Designing an antibody Fv against an Acetobacteraceae heavy-metal-associated domain

The starting design was an antibody Fv whose heavy chain (HC) and light chain (LC) both rested against the target, a heavy-metal-associated domain-containing protein from Acetobacteraceae. Every structure and outcome here was predicted by computer, and none was measured.

Target sequence: MLNFRISDMHCDGCVRSLTRAVQSLDPSATLTADLETHRVTVSTSASAAAVTTAFEDAGYDVEAAD

Starting design: VH: QVQLQESGPGLVKPSETLSLTCTVSGGSISSGYYSSGWIRQPPGKGLEWIGSIYSGRSTFYNPSLKSRVTISVDTSKNQFSLKMNSMTAADTAVYYCARVEQPSTISSSNGLGQYKEYWGQGTLVTVSS VL: QSALTQPPSVSGAPGQRVAISCTGSSANIGKYVDFHWYQQLPRTAPKLLIYGDNKRPSGVPDRFSGSQSGTSASLVITGLQPEDEADYFCQSLDIPPIHKVFGTGTKVTVL

This is the structural model for those sequences.
């Protein structure tokens, strides 16, 4: 489980955007997001660095993974 | 039965600031996540998103309007507002308020499950000297 | 500059099928996010018709359907009715920064 904080994630469309970005790396990846806290939990075999890059390529500012 | 109603002046002079308020009525906000936003439509033309304010008070604006737009919320009055500076004739439009209600926690497996969207009737704002 | 392009108008007789395209002009518009569709009857506010590419809110007839492929979306109306005469707008997101983009609008005329 990888954990991120993405302060500009504010809507369901953002969650779908982030999901598609990580699934381009790992088609089996799953994602849960809390829009109030801006926290994202990703279940994936991909590295935190690869996921961070994918989220940033999709246009999001990503805080470090836990 | 959530209802939205725009209020504010129908006529604004060039260079002045538009101030609109949207009053939300009917139903209780007890939990979940919401956004409150403004959309405009020049007569006979298409829709343009102006901006939205979300739970937690984050604001997001159309990049082309960002320098002159402010959206705010007054939860005690169940209202949200638009201020738009430096109005010109090109800003003449019907202004709509809208509200989206959805779960605050979303997973990749359950998508847009409790998505609800409400619109006001719109108010015409004319910019004229 | 982001845009969702729709045909200006389409028409059909009652009972026929019409389709409305919605095409993003940016590599990112619609690529990562869902399309919504709105119906706007004359002199009224827009009404959500389709959300999440293909989901209908309660009260929307199943003769309205949506689909998405790449940066494009389509709204299909089957069994066209006189009350379907309206303007139709698609909507999606573009990034960065995240912002809502509406389509140019399509007037549906029922002959």
């Amino acid at each position: 489980m990888l954990n991120f904080r993405i302060s500009d994630m504010h809507c369901d469309g953002c969650v779908r955007s982030l999901t598609r970005a990580v699934q381009s790396l790992d088609p089996s990846a799953t994602l849960t997001a809390d829009l109030e806290t801006h926290r994202v939990t990703v279940s994936t075999s991909a590295s935190a660095a690869a996921v961070t890059t994918a989220f940033e390529d999709a246009g999001y500012d990503v805080e470090a993974a836990d | 039965q959530v209802q939205l109603q725009e209020s504010g002046p129908g006529l604004v002079k060039p260079s002045e600031t538009l101030s609109l308020t949207c009053t939300v009525s009917g139903g209780s906000i007890s939990s979940g996540y919401y956004s409150s936003g403004w959309i405009r439509q020049p007569p006979g033309k298409g829709l343009e998103w102006i901006g939205s304010i979300y739970s937690g008070r984050s604001t997001f604006y159309n990049p082309s309007l960002k320098s002159r737009v402010t959206i705010s919320v007054d939860t005690s009055k169940n209202q949200f507002s638009l201020k738009m500076n430096s109005m010109t004739a090109a800003d003449t439009a019907v202004y709509y308020c809208a509200r989206v209600e959805q779960p605050s926690t979303i997973s990749s497996s359950n998508g847009l499950g409790q998505y609800k969207e409400y619109w006001g009737q719109g108010t015409l704002v004319t910019v004229s000297s | 500059q982001s845009a969702l392009t729709q045909p200006p108008s389409v028409s059909g007789a009652p009972g026929q099928r019409v389709a409305i395209s919605c095409t993003g002009s940016s590599a990112n518009i619609g690529k990562y996010v869902d399309f919504h569709w709105y119906q706007q009857l004359p002199r009224t506010a827009p009404k959500l018709l389709i959300y999440g590419d293909n989901k209908r809110p309660s009260g929307v007839p199943d003769r309205f359907s949506g689909s998405q492929s790449g940066t494009s979306a389509s709204l299909v109306i089957t069994g066209l009715q006189p009350e379907d005469e309206a303007d139709y707008f698609c909507q999606s997101l573009d990034i960065p920064p995240i912002h809502k983009v509406f389509g140019t609008g399509t007037k549906v005329t029922v002959l």

Binder residues carry HC or LC and are numbered sequentially along each chain, not by an antibody scheme. Residues without a chain label are the target's.

CDR-H3 ran alongside a target strand and the loop after it, with backbone hydrogen bonds from HC S104 to L35, HC I106 to A33 and HC S108 to L31. HC Y33, HC Y54 and HC F60 gathered around the loop residue H10. LC Y32, LC V33 and LC D34 faced the helix spanning D12 to R20, with LC D34 forming a salt bridge to R16, while CDR-L3 covered G59 and Y60.

1. HC F60K with HC L112K was predicted to make little difference, so the starting design stayed. In CDR-H2, the lysine lay against H10 as the phenylalanine had, plausibly through its hydrocarbon stem. In CDR-H3, HC K112 gave up the leucine's contact with D12 and formed no salt bridge despite the opposite charges.

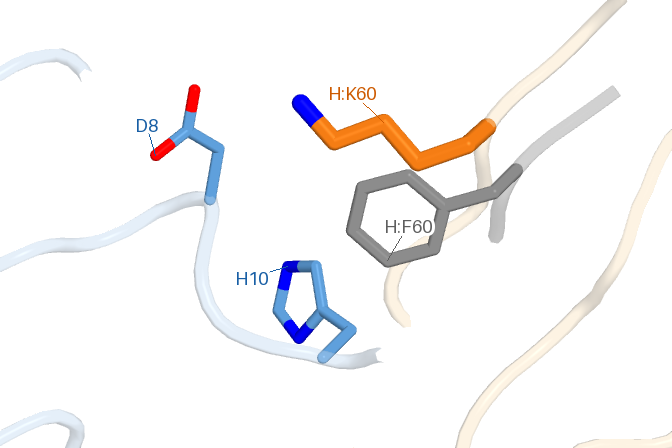
HC F60K beside target D8 and H10, with the old side chain gray, the new one orange and target residues blue. Here and below, any dashes link polar atoms that lie close in one sampled model; some don't hold up in repeat predictions, and the text doesn't count them.

2. HC Y54R and LC I98K left the score about level and were not kept. The arginine still touched H10 but lacked the tyrosine's hydrogen bond. In CDR-L3, the lysine retained Y60, reached H10 and formed a salt bridge with D8. LC Y32 meanwhile let go of S17, so gains and losses may have cancelled.

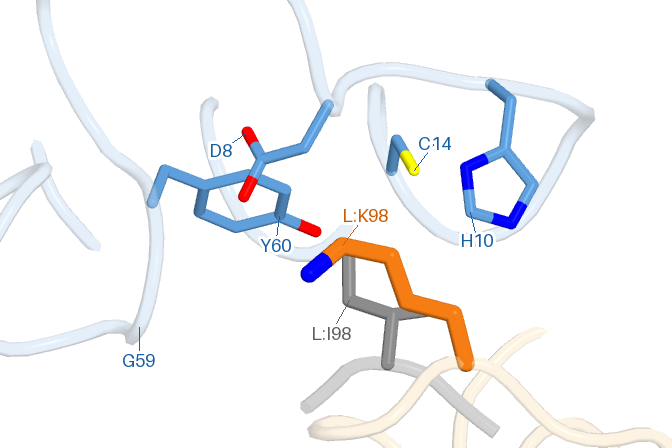
LC I98K with target D8, H10 and Y60.

3. The predicted effect of HC S108R with LC G30Q was neutral, and neither was carried forward. The arginine kept the packing against T19 and L31 and the backbone pairing with L31, losing only the serine's additional hydrogen bond. That pairing needs no particular side chain, which may explain the tolerance. LC Q30 gave CDR-L1 a new contact with A58.

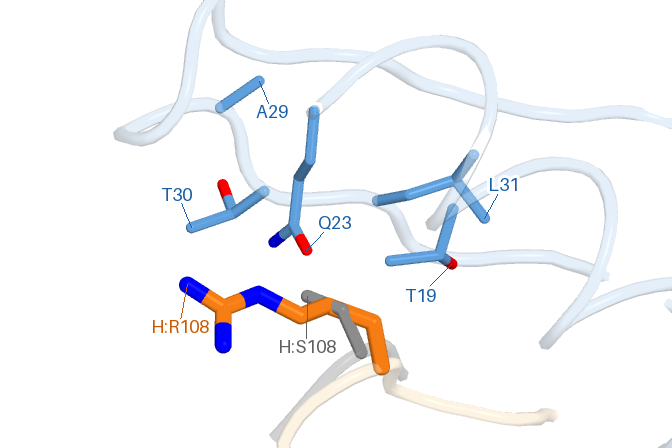
HC S108R near target T19, T30 and L31.

4. HC Y54S, HC I106S and LC D34W together were predicted to be very harmful and were dropped. The Fv could no longer be placed reliably. The substitutions removed a ring from H10, a hydrophobic side chain from V15 and L35, and the charge paired with R16. Any of these losses could have mattered.

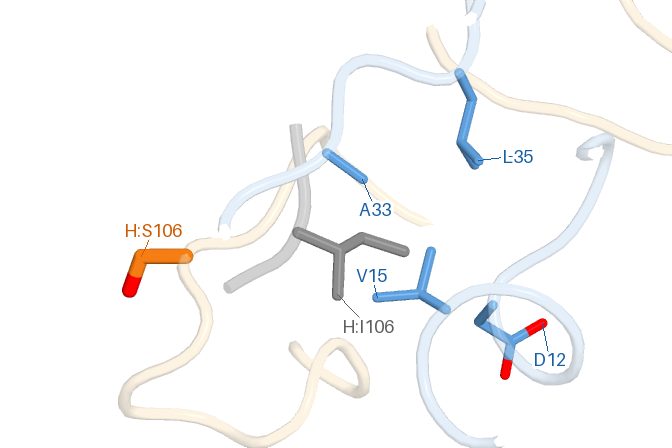
HC I106S laid onto the earlier pose, with target D12, V15, A33 and L35.

5. HC S104K with LC K31G was superior by the score and became the best design so far. HC K104 preserved the serine's backbone bond to L35 and its packing against E36, then added a salt bridge to that glutamate. LC K31 had only grazed R20, and the glycine made no lasting contact. The new charge pair is the likeliest explanation, although the two substitutions were not tested separately.

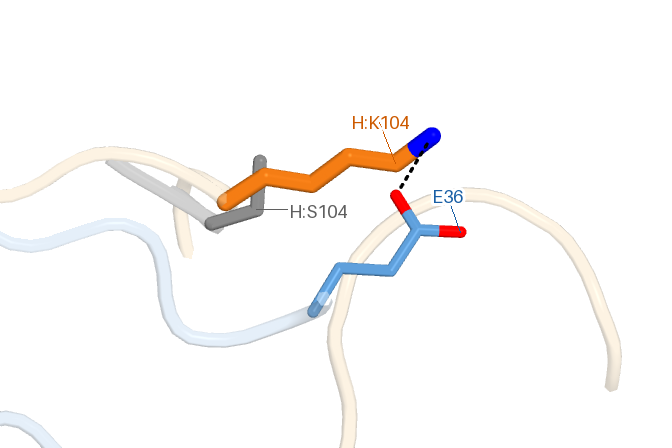
HC S104K beside target E36.

6. HC Y54F, HC F60I and LC P96S had a negative predicted effect, leaving the trial 5 design in place. Both new HC residues still met H10, and the phenylalanine also reached C11. However, the serine lost the proline's packing against G59 and Y60, and HC Y33 stopped packing against H10. A looser fit on these two target loops may have outweighed a new salt bridge from HC K104 to target D34.

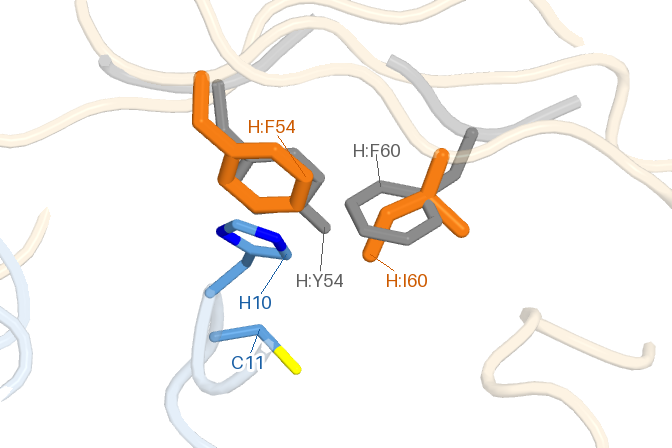
HC Y54F and HC F60I with target H10 and C11.

7. HC Y54I with HC P103S was inferior by the score and was set aside. The isoleucine only brushed H10, where the tyrosine had rested against it. HC position 103 hardly met L35 as either residue, but proline restricts the backbone, so it may have helped shape CDR-H3. Farther away, LC Y32 lost its hydrogen bond to R20.

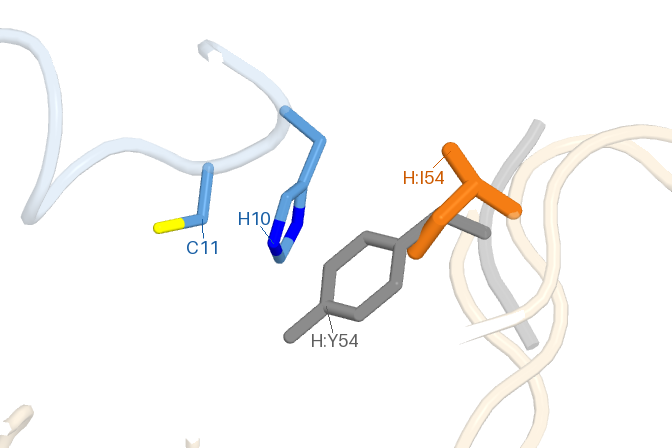
HC Y54I next to target H10 and C11.

8. HC Y33L and HC Y54S were predicted to be harmful as a pair and were not kept. In CDR-H1, HC Y33 had hydrogen-bonded to both the backbone and side chain of H10 while lying against H10, L35 and E36. Leucine, with no hydroxyl and less reach, retained only E36, and HC S54 lost H10 too. Uncovering the histidine probably contributed, as may the loss of the salt bridge between LC D34 and R16.

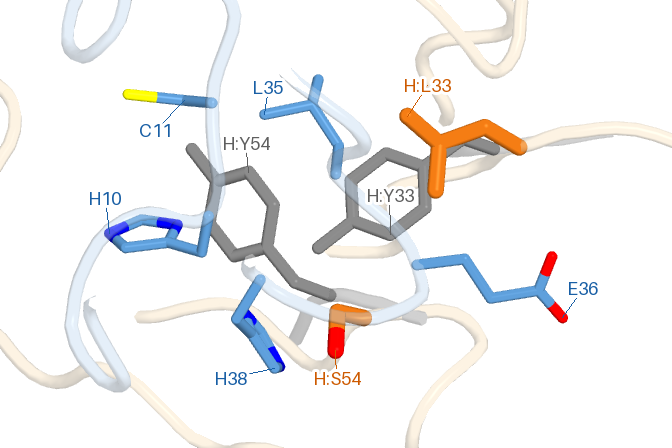
HC Y33L and HC Y54S with target H10, C11, L35 and E36.

9. HC L112F with LC I29T was predicted to be harmless but no improvement, so the trial 5 design remained. The phenylalanine sat against D12 as the leucine had. The threonine exchanged packing against A58 for a hydrogen bond to its backbone, while LC Y32 lost its bond to R20, apparently an even trade overall.

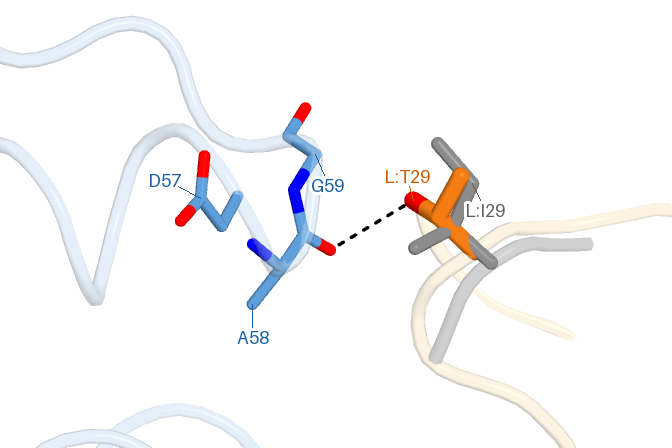
LC I29T beside target D57, A58 and G59.

10. The predicted effect of HC Y33V, HC P103R and LC I98A was negative, and all were discarded. The valine kept L35 and E36 but lost every contact the tyrosine had with H10. The alanine only skimmed C11, where isoleucine had packed against C11 and C14, and the arginine remained at the fringe of L35. Shorter side chains around the histidine and cysteines are a plausible cause, though losing the proline could also have counted.

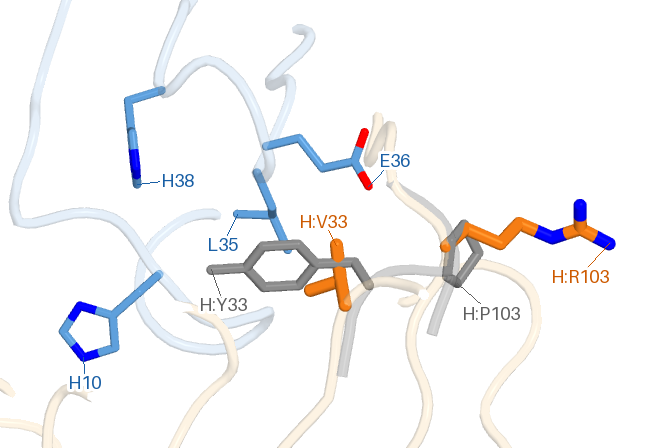
HC Y33V and HC P103R with target H10, L35 and E36.

11. HC G111W with LC D34Q was predicted to be helpful and became the best design so far. Where glycine had made no lasting contact, tryptophan spread over D12, V15 and R16 on the helix. LC D34 had paired with R16 but also sat near the like charge of D12, whereas neutral glutamine hydrogen-bonded to both. Added surface coverage, relief of repulsion or both could explain the gain, which came despite the lost salt bridge.

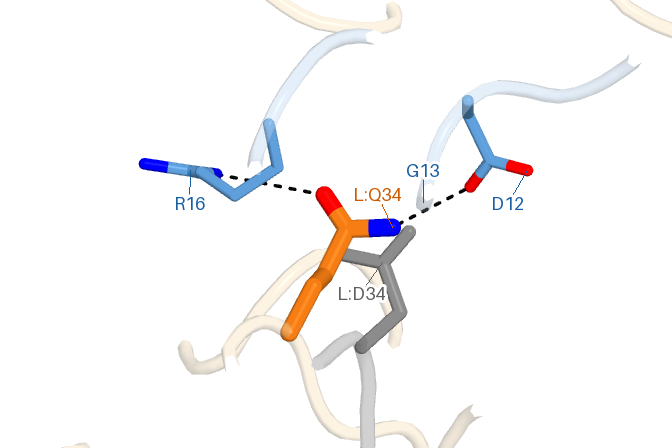
LC D34Q with target D12, G13 and R16.

12. HC Q102T, HC S107R and HC L112G had a positive predicted effect, and all three were carried forward. The arginine settled against T32 on the strand, which the serine had scarcely reached. The threonine and glycine gave up their predecessors' packing against D12. HC S108 regained its packing with T19 and L31, and HC W111 traded D12 for T19, suggesting that CDR-H3 had seated itself better between strand and helix.

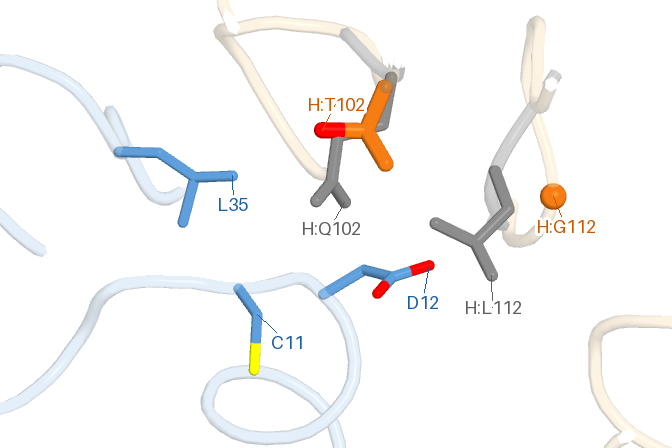
HC Q102T and HC L112G near target C11, D12 and L35.

13. HC Y33L with LC I98Y was far inferior by the score, so the trial 12 design stayed. The leucine held on to L35 but lost H10. LC Y98 bonded to the backbone of D8 and touched H10 and C14, giving up the isoleucine's contact with C11. The Fv shifted, and LC contacts with G13, R20 and G59 fell away. Extra bulk near the cysteines may have compounded the loss of HC Y33.

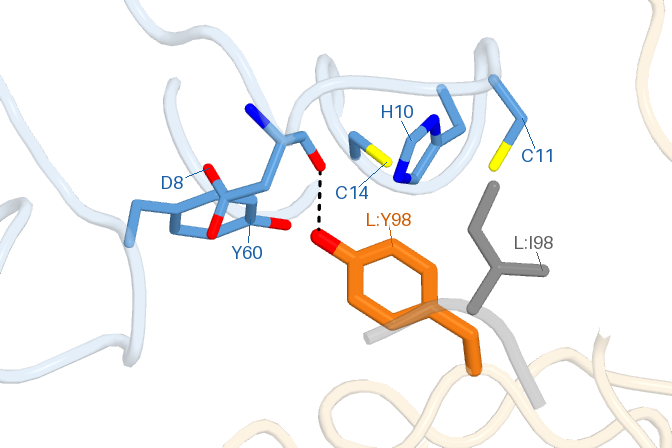
LC I98Y among target D8, H10, C11, C14 and Y60.

14. HC W111I and LC L93R had a strongly negative predicted effect and were rejected. The tryptophan had covered V15, R16 and T19, and the leucine had rested against G13. No dependable pose emerged to show what replaced those contacts. Isoleucine may have been too small to cover the helix, or arginine too long and charged for the spot beside G13.

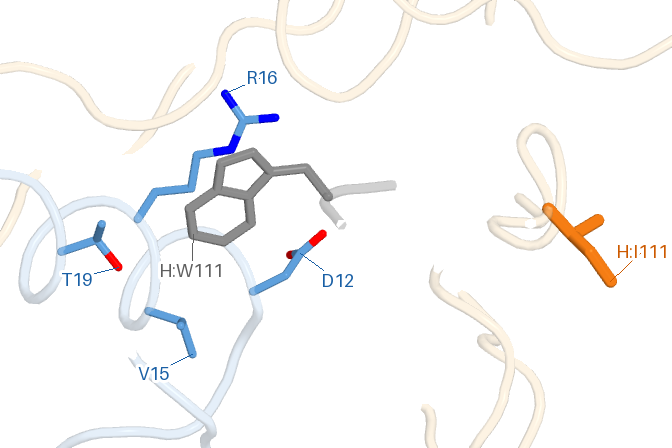
HC W111I laid onto the earlier pose, with target D12, V15, R16 and T19.

15. HC F60L with HC P103A was predicted to be very harmful and was not kept. The phenylalanine had touched H10 and the proline had only grazed L35, yet the variant had no trustworthy placement. Those contacts do not explain so large a drop. Since lysine was tolerated at HC position 60 in trial 1, a change in CDR-H3 shape without the proline is a reasonable but unproven guess.

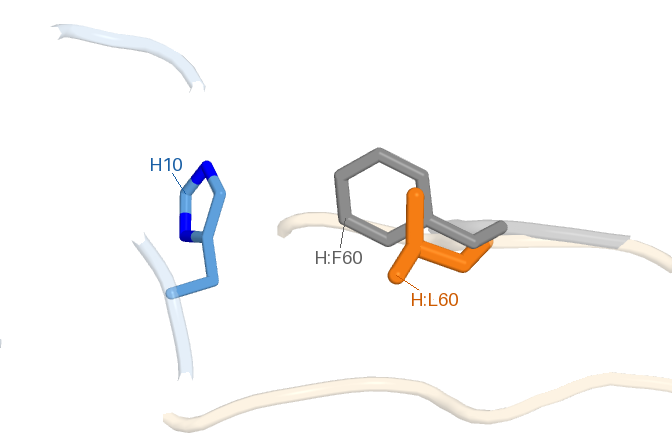
HC F60L laid onto the earlier pose beside target H10.

16. HC Y33D with HC I106S scored far below the best design so far and was dropped. Its position on the target was too uncertain to read. The tyrosine had held H10 and L35, and the isoleucine had packed against D12, V15 and L35. Small polar replacements would probably leave the hydrophobic part of that surface uncovered, and aspartate might also repel nearby E36.

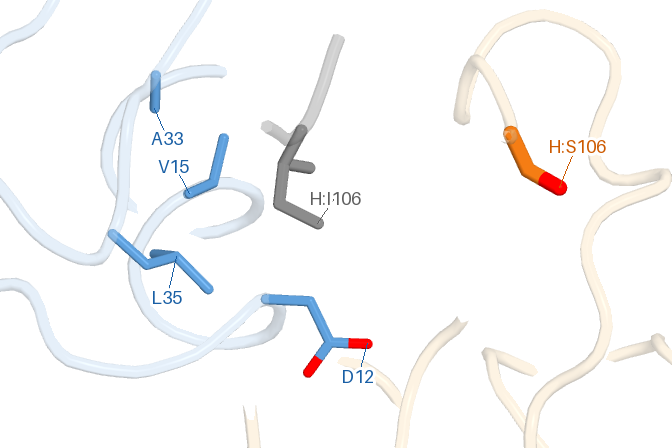
HC I106S overlaid on the earlier pose, near target D12, V15, A33 and L35.

17. HC G113D with LC G30R was superior by the score and became the best design so far. The arginine lay along A58 and G59, where glycine had only brushed S17 and A58. It formed no salt bridge, so its reach may have mattered more than its charge. HC position 113 made no lasting contact before or after, though an indirect effect is possible. HC W111 gained a hydrogen bond to the backbone of D12, while LC Q34 lost its bond to that residue.

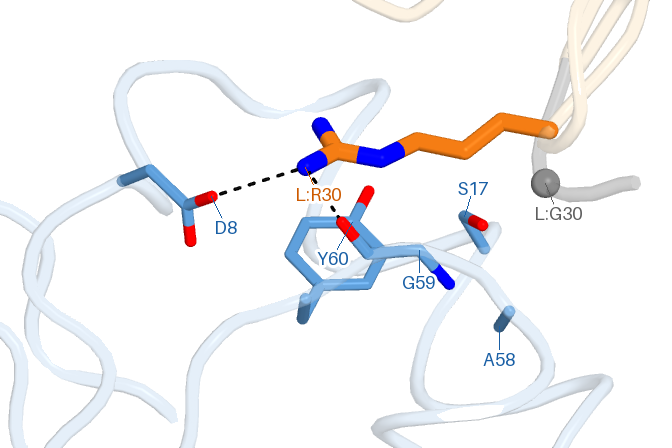
LC G30R with target S17, A58, G59 and Y60.

18. The predicted effect of HC K104A, LC R30V and LC Q34R was strongly negative, and the trial 17 design stayed. The Fv adopted a different pose. The alanine lost both the E36 salt bridge and the backbone bond to L35, and the valine lost A58 and G59. Whereas LC Q34 had lightly touched D12 and G13, LC R34 paired with D8 and lay along A58 to Y60. These new contacts apparently could not make up for the arrangement they replaced.

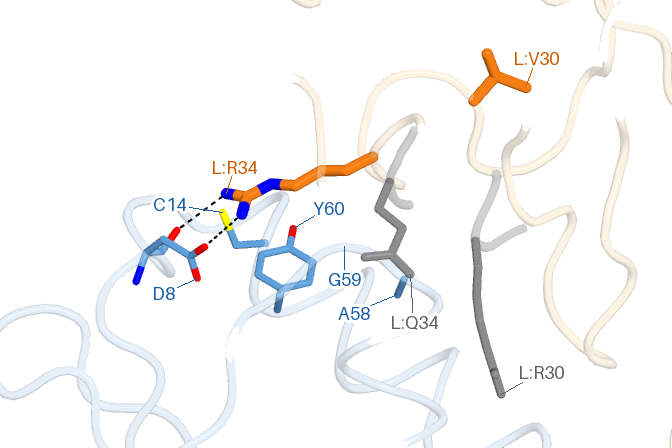
LC Q34R and LC R30V, with the old binder laid onto the new pose, near target D8, A58, G59 and Y60.

The best design overall came from trial 17 and was far superior to the start by the score. It carried HC Q102T, HC S104K, HC S107R, HC G111W, HC L112G and HC G113D, together with LC G30R, LC K31G and LC D34Q.

Final design: VH: QVQLQESGPGLVKPSETLSLTCTVSGGSISSGYYSSGWIRQPPGKGLEWIGSIYSGRSTFYNPSLKSRVTISVDTSKNQFSLKMNSMTAADTAVYYCARVETPKTIRSSNWGDQYKEYWGQGTLVTVSS VL: QSALTQPPSVSGAPGQRVAISCTGSSANIRGYVQFHWYQQLPRTAPKLLIYGDNKRPSGVPDRFSGSQSGTSASLVITGLQPEDEADYFCQSLDIPPIHKVFGTGTKVTVL

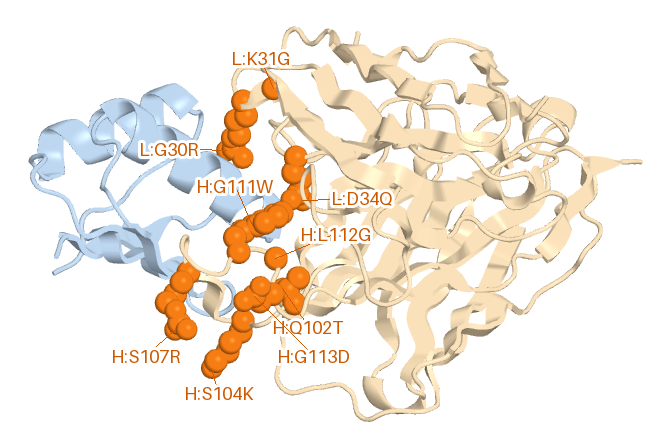
The whole final complex, with the target pale blue, the binder pale orange and side chains that differ from the start as orange spheres.

Because every trial combined substitutions, the preferences at single positions are inferences. The predictions favored a CDR-H3 that paired its backbone with L31, A33 and L35. Along that loop, they favored a positive charge at HC 104 for E36, a hydrophobic side chain at HC 106 for V15, a long one at HC 107 for T32, and a broad aromatic at HC 111 over V15 and R16. Around H10, they favored tyrosine at HC 33, supported by HC Y54 and HC F60, although long basic residues were tolerated at those last two positions.

On the light chain, the favored pattern was a long side chain at LC 30 for A58 and G59, a neutral polar one at LC 34 near the opposite charges of D12 and R16, and aliphatic residues at LC 95 and LC 98 against the cysteines. In the final model, LC D53 supplied the negative charge for R16 and R20. The predictions argued against replacing HC Y33, HC P103 or HC I106, since every variant that did so fared worse. With less evidence, they also argued against shrinking HC K104 or HC W111, or placing tryptophan or arginine at LC 34, arginine at LC 93 or tyrosine at LC 98.